# Designing a nanobody against a DUF504 domain-containing protein

Target, from a DPANN-group DUF504 domain-containing protein: MISIKDLLSRIRWDKNLNSEDYALYYFDRISKTLKKIRCSDIERVEGNFIIIKQQGKEISIPLHRIRRVEEEGVIVWQR

Starting nanobody, numbered sequentially along the chain: QVKLQESGGGLVQPGGSLRLSCASSVPISTLGIMGWYRQAPGKQRELVAGIWDDGTTEYADSVKGRFTISRDDAKNTVFLQMNSLTTEDTAVYYCNAMGVEGLDVNDYWGQGTQVTVSS

Folding the sequences together gives this model.
């Protein structure tokens, strides 16, 4: 199975893929809930974190908190 | 051990309706997100509808306006009302839950229930 880091790199840089088609489920330890974002919401990847922007603030999400990635609803990766 | 049991599948004519149920062995209030996926022959398993612990719902574009997901916490059950069915809805439907236990997230699947839409 491809690593989450390699998968995200493909989604972001492969011009044949559309990041809007990819949904990412992660565990938010602060709210203790599962959350869903689009891979197009990712500003950048720094080390073992993804950085997203919400309401003018940057939020960092550790890669190990990512649980599932879906391409147009199809599960393409899960932990 | 969380157990999920689907029911309500069957054979139905195009234009018909079915209601699927997914009963949980634990209170569904302890599960963060529940939903329905389906897998047609030769295809990958795909999301149909999801429902979050706060009641927020989501739907695949192909089912919007025809399917409704709901939950009944008193019965520990999630439902999928499927209306205006077409042959393209034929699949095995699986109940899924992602439950949070402390800092761990666990993924639970039911055995699946067959829905066949055929004239």
């Amino acid at each position: 199975m491809i690593s989450i880091k390699d998968l995200l790199s493909r989604i972001r840089w492969d011009k044949n893929l559309n990041s809007e088609d990819y949904a990412l489920y992660y565990f938010d330890r602060i709210s203790k809930t599962l959350k869903k974002i689009r891979c197009s919401d990712i500003e950048r990847v720094e080390g073992n974190f993804i950085i997203i922007k919400q309401q003018g603030k940057e939020i960092s999400i550790p890669l190990h908190r990512i649980r599932r990635v879906e391409e147009e609803g199809v599960i393409v990766w899960q932990r | 051990q969380v157990k999920l049991q689907e029911s309500g599948g069957g054979l139905v004519q195009p234009g018909g309706s079915l209601r699927l149920s997914c009963a949980s062995s634990v209170p569904i209030s302890t599960l963060g997100i529940m939903g329905w996926y389906r897998q047609a022959p030769g295809k990958q398993r795909e999301l149909v509808a999801g429902i979050w612990d706060d009641g927020t719902t989501e739907y695949a574009d192909s089912v919007k306006g025809r399917f409704t997901i709901s939950r009944d916490d008193a019965k520990n059950t999630v439902f999928l009302q499927m209306n205006s069915l077409t042959t393209e809805d034929t699949a095995v439907y699986y109940c899924n839950a992602m439950g949070v236990e402390g800092l761990d997230v666990n993924d639970y699947w039911g055995q699946g229930t067959q829905v066949t839409v055929s004239s």

All structures and outcomes here are model-based predictions, untested by experiment.

## I33->L, W52->Y, M98->D and V100->F

Swapping in I33->L, W52->Y, M98->D and V100->F is predicted to make a far weaker binder. The original residues, spread over all three CDRs, rest against the target's strands at Y25, F27, L34, K36 and R68. The mutant cannot be placed reliably, and no single change can be blamed.

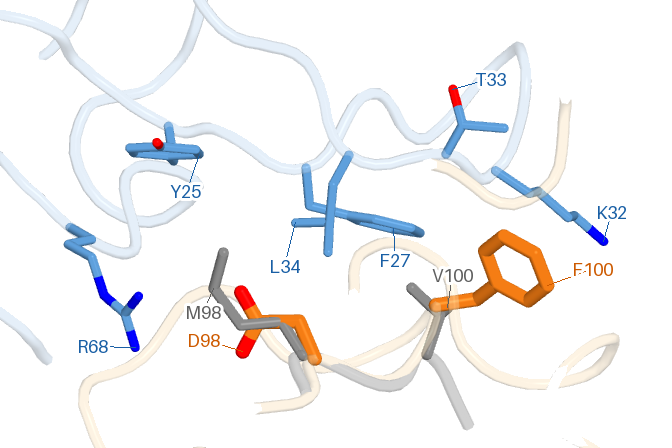
M98->D and V100->F overlaid on the earlier pose near target Y25, F27, L34 and R68, with old side chains gray, new ones orange and target residues blue. Each close-up shows one of several predicted models, with close polar atoms joined by dashes; the text follows the consensus of the predictions, so the two can differ.

## I33->L

Predicted binding strength for I33->L alone is higher than for the starting design. In CDR1, leucine meets target Y25 and L34 just as isoleucine does, although the binder's V100 and V105 lose touch with L34. Its different branching may fit this hydrophobic patch better. This mutant becomes the working design.

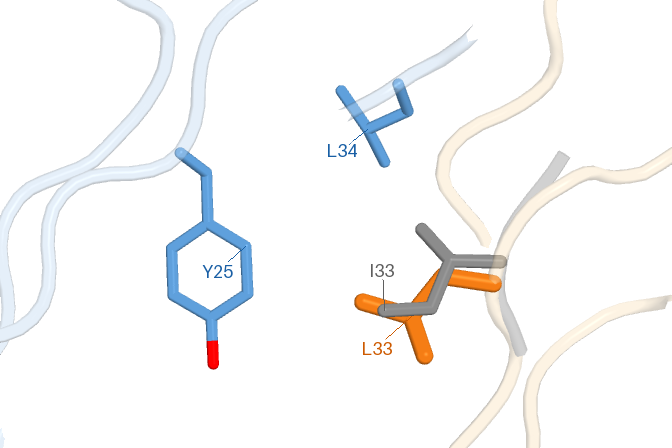
I33->L beside target Y25 and L34.

## N106->D

Grafting N106->D onto the working design greatly loosens its predicted grip. This CDR3 asparagine has no lasting partner on the target, and the mutant has no dependable pose, so the contacts offer no explanation. N106 stays.

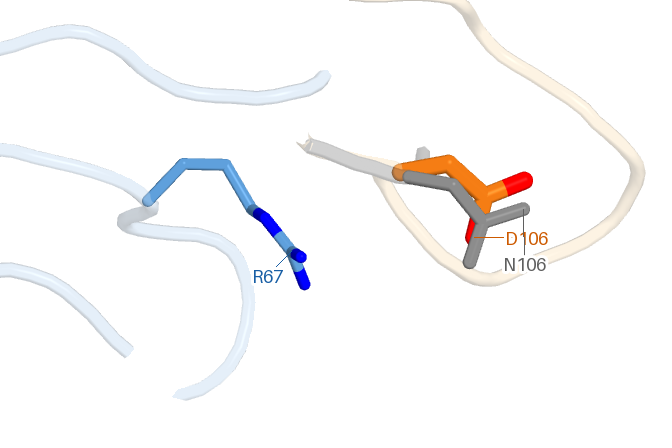
N106->D overlaid on the earlier pose near target R67.

## T30->S

Our model suggests that T30->S hardly affects recognition of the target. Neither side chain engages it from this CDR1 position, so the lost methyl group probably matters little. Binder L103 gains a backbone hydrogen bond to target R65, but the change is not adopted.

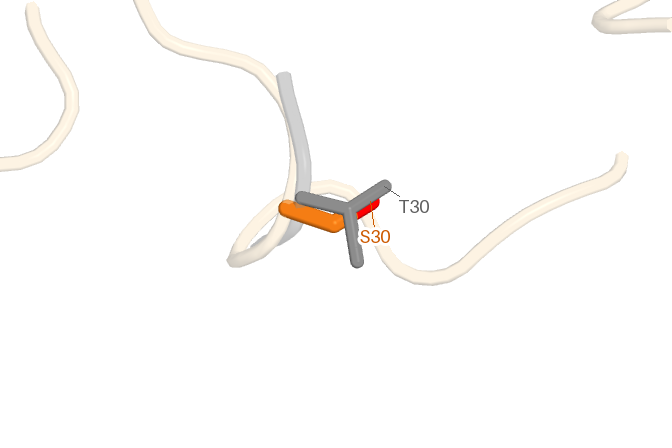
T30->S, with no target residue close enough to draw.

## L103->S

Swapping in L103->S is expected to leave an about equally good binder. The CDR3 leucine only grazes target F27, R29, K32 and R65, and serine still brushes F27 and R29. There seems to be little hydrophobic contact to lose. The working design keeps L103.

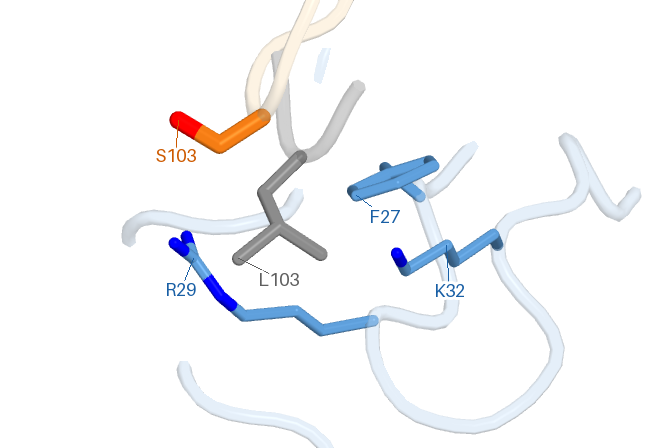
L103->S near target F27, R29 and K32.

## L33->S

Modelled binding for L33->S is far weaker than for the working design. Leucine lies against target Y25 and L34, whereas the serine mutant finds no convincing placement. A small polar side chain probably leaves uncovered a patch that both leucine and isoleucine can fill. L33 stays.

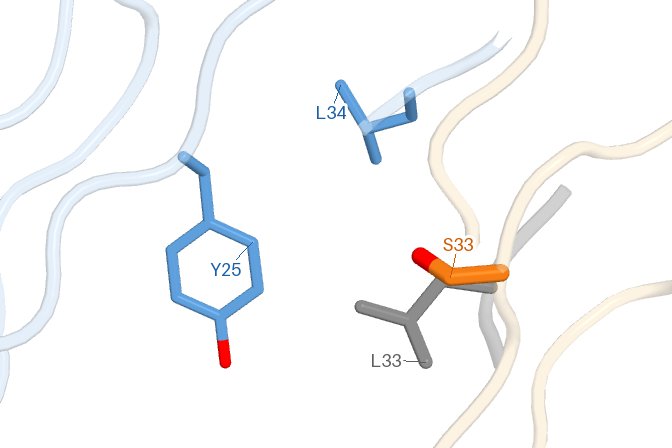
L33->S beside target Y25 and L34.

## L103->F

Grafting on L103->F leaves the predicted grip about the same. The ring settles against R29 in a target loop, which leucine only skims, and binder V105 regains target L34. With serine, leucine and phenylalanine performing alike, this position looks tolerant. The change is set aside.

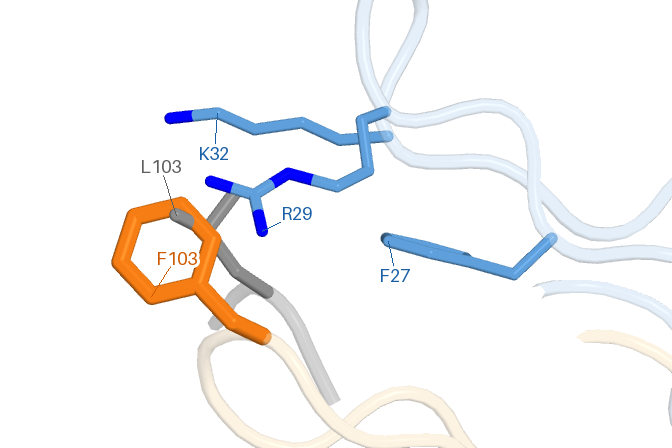
L103->F near target F27, R29 and K32.

## I28->L, L31->F, W52->Y and V100->F

Our model suggests that combining I28->L, L31->F, W52->Y and V100->F severely hinders recognition. The binder's I28 and L31 in CDR1 make no regular contact, but W52 spans target Y25, L34, K35 and K36, and V100 meets F27. No reliable complex emerges. W52->Y and V100->F also appear in the first mutant, which casts suspicion on them without isolating either. All are discarded.

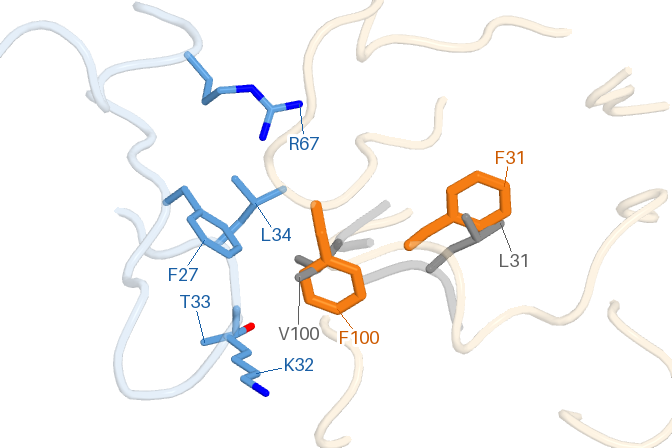
V100->F and L31->F near target F27, K32, T33, L34 and R67.

## W52->K

Swapping in W52->K is predicted to give a much weaker binder. The CDR2 tryptophan offers a broad face to target Y25, L34, K35 and K36, and with lysine the pose becomes uncertain. Losing that face is a likely cause, perhaps worsened by a positive charge beside the target's lysines. W52 stays.

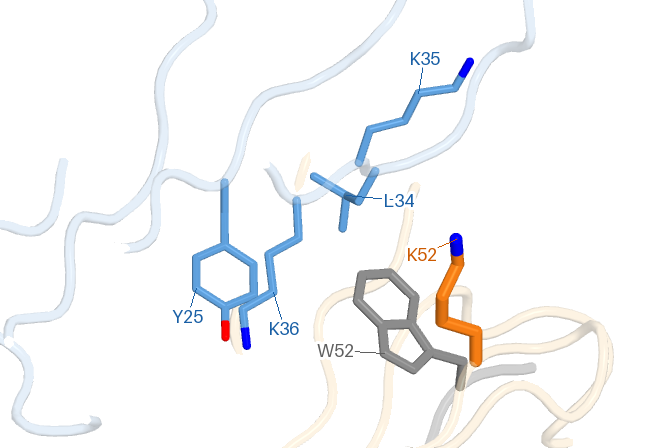
W52->K beside target Y25, L34, K35 and K36.

## N96->W

Computed binding for N96->W falls far below that of the working design. This CDR3 asparagine hydrogen-bonds to target R68, while the mutant has no credible docked position. Tryptophan lacks the amide oxygen that suits arginine and may be too bulky here. N96 is retained.

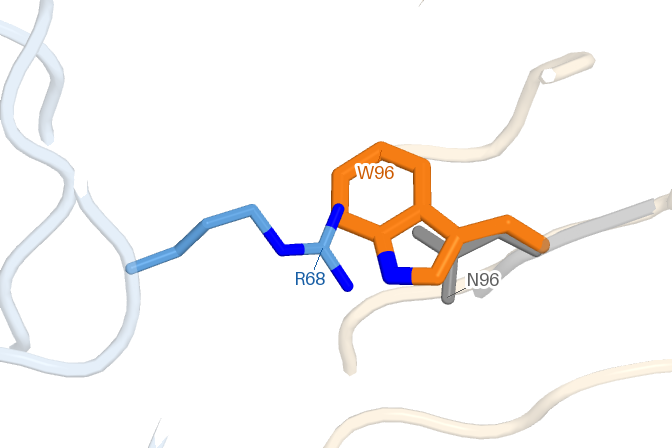
N96->W overlaid on the earlier pose near target R68.

## G102->P

Grafting on G102->P sharply loosens the modelled grip. The glycine makes only glancing contact with target F27, yet the mutant cannot be positioned with confidence. Proline restricts the backbone, so it may forbid a shape that CDR3 needs. G102 stays.

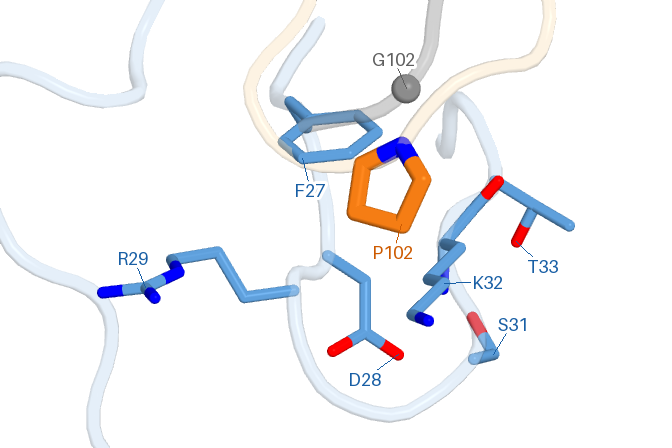
G102->P overlaid on the earlier pose near target F27, D28 and R29.

## G99->A

Our model suggests that G99->A enhances recognition. Neither residue holds a contact with the target, but binder V105 again reaches target L34. Alanine is less flexible than glycine and may steady CDR3 in a useful shape. The working design now carries L33 and A99.

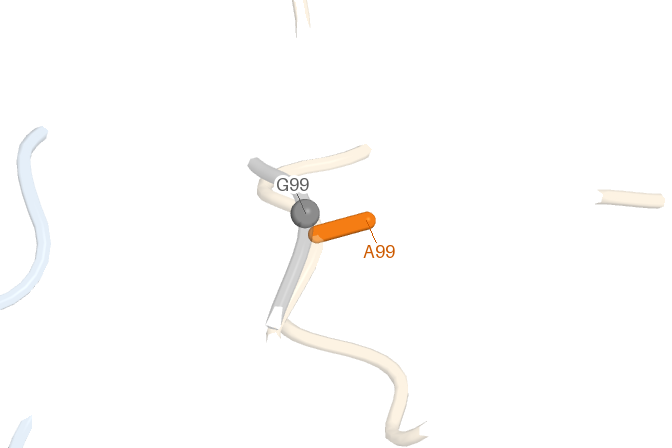
G99->A, with no target residue close enough to draw.

## N106->D with A99 present

Swapping N106->D into this working design is expected to leave a far weaker binder. Like asparagine, the aspartate finds no steady partner, and binder W52 loses contact with target K35. That small difference hardly explains so large a drop. The change is not kept.

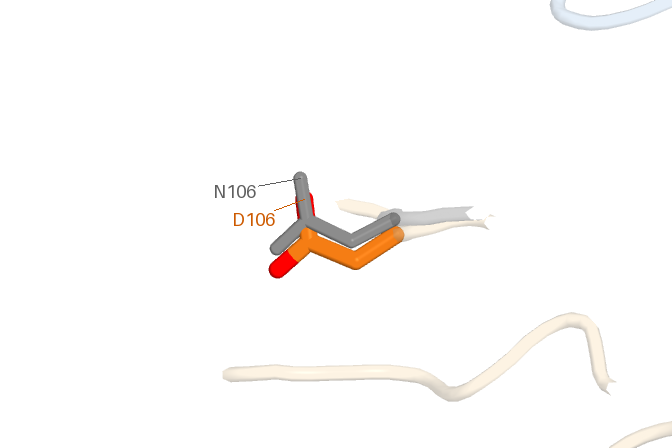
N106->D, with no target residue close enough to draw.

## W52->F, M98->W, G102->I and D107->Y

Predicted binding with W52->F, M98->W, G102->I and D107->Y is far below the working design's. These changes shrink the CDR2 ring, add bulk where M98 meets target Y25, L34 and R68, enlarge the glycine near F27, and remove D107's salt bridge to R68. The mutant has no trustworthy pose, and any of them could be responsible. None is carried forward.

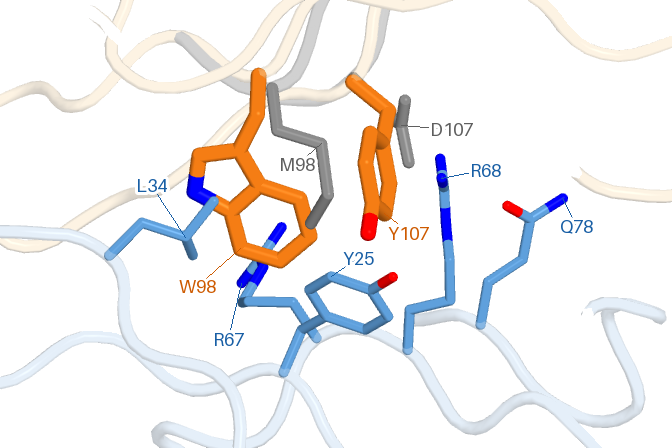
M98->W and D107->Y overlaid on the earlier pose near target Y25, L34, R67 and R68.

## W52->Q

Grafting on W52->Q greatly weakens the predicted grip. Glutamine keeps none of tryptophan's contacts with target Y25, L34, K35 and K36, and binder L33 loses L34. A new hydrogen bond from binder E58 to target Y25 does not compensate. Since neutral glutamine also fares badly, the missing ring probably matters more than lysine's charge. W52 stays.

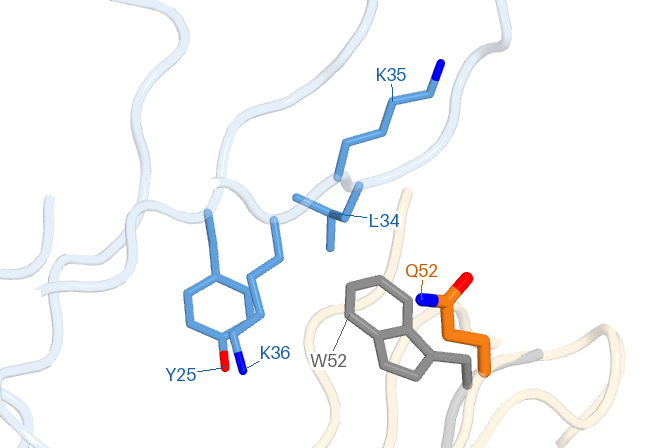
W52->Q beside target Y25, L34, K35 and K36.

## W52->I, L103->W, D104->N and D107->A

Our model suggests that W52->I, L103->W, D104->N and D107->A together strongly hinder recognition. I52 merely brushes target L34, and W103 skims R29 without leucine's backbone hydrogen bond to R65. Neutralizing binder D104 and D107 removes their salt bridges to R67 and R68, respectively. Binder L33 again loses L34, while E58 bonds to Y25. Both packing and charge pairing suffer, in unknown proportions, and the mutant is dropped.

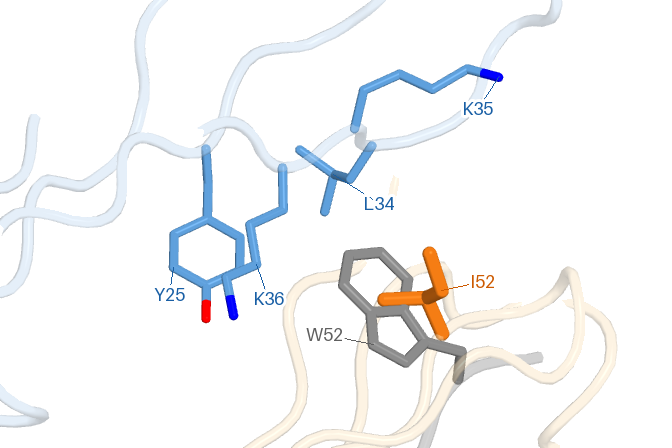
W52->I beside target Y25, L34, K35 and K36.

## L31->I, G32->Q, D53->I and N106->D

Swapping in L31->I, G32->Q, D53->I and N106->D is predicted to make a stronger binder. None of the old residues holds a target contact, nor do I31 in CDR1 and I53 in CDR2. Q32, however, reaches from CDR1 to lie along target T33 and L34, its amide hydrogen-bonding to the L34 backbone. D106 now forms a salt bridge with target R67.

Elsewhere, binder R45 gains a backbone hydrogen bond with target I75, and D104 a salt bridge with R65. The binder's W52, M98 and V105 lose touch with K35, R68 and L34, respectively. No one change can take the credit, but N106->D, twice harmful alone, evidently depends on its context. All four join the working design.

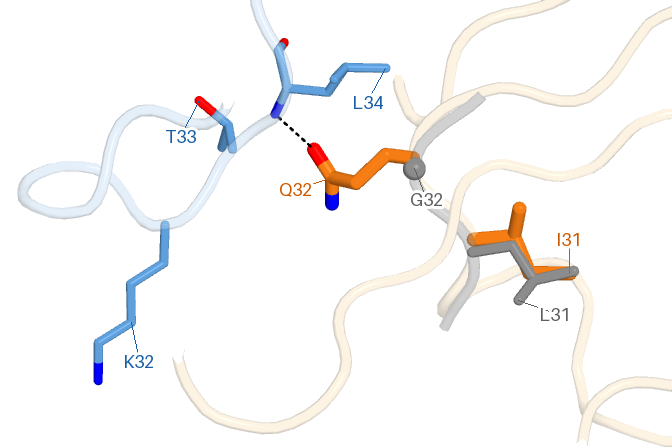
G32->Q and L31->I near target K32, T33 and L34.

## W52->V, L103->D, D104->R and V105->Y

Modelled binding with W52->V, L103->D, D104->R and V105->Y is far weaker than for the working design. Besides losing the tryptophan ring and putting an acid where L103 meets target R29, the mutant reverses the charge that pairs with R65 and R67. It also enlarges V105, which sits against F27 and R67. No dependable pose results, so repulsion, crowding and lost packing all remain possible causes. The changes are rejected.

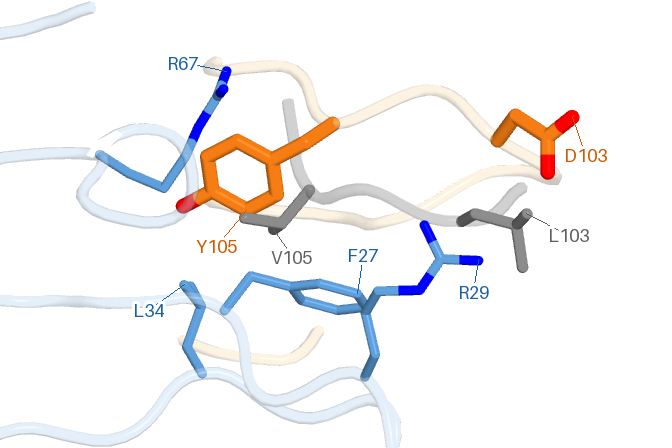
V105->Y and L103->D near target F27, R29, L34 and R67.

## The resulting design

The best design carries L31->I, G32->Q, I33->L, D53->I, G99->A and N106->D. It is predicted to bind far better than the starting nanobody, with moderate confidence in the modelled interface.

Final sequence: QVKLQESGGGLVQPGGSLRLSCASSVPISTIQLMGWYRQAPGKQRELVAGIWIDGTTEYADSVKGRFTISRDDAKNTVFLQMNSLTTEDTAVYYCNAMAVEGLDVDDYWGQGTQVTVSS

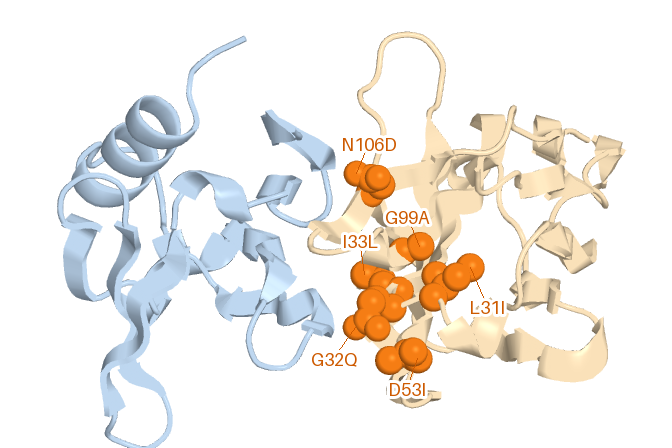
The final complex, with the target pale blue, the binder pale orange and side chains that differ from the start shown as orange spheres.

## What this target wants from a binder

The predictions favor hydrophobic cover for the target's Y25, F27 and L34. Binder position 52 appears to need tryptophan, and position 33 prefers leucine to isoleucine. M98, V100 and V105 complete this surface, while Q32 adds a hydrogen bond to the target's backbone.

The target's basic residues call for acidic or polar partners. Binder E58 pairs with K36, D104 with R65 and R67, and both D107 and N96 with R68. D106 pairs with R67, but is favored only alongside the changes at 31, 32 and 53. Alanine is preferred to glycine at 99, and position 103 tolerates small and large side chains.

The framework contributes too, though no mutant probes it. Binder Y37 hydrogen-bonds to target R68 and E70, and residues 44 to 47 and W109 line the stretch from G73 to I75.

The predictions argue against replacing W52, and against serine at 33, tryptophan at 96, proline at 102 and N106->D alone. Removing or reversing the charges at 104 and 107 also looks risky, although that evidence comes only from combined changes.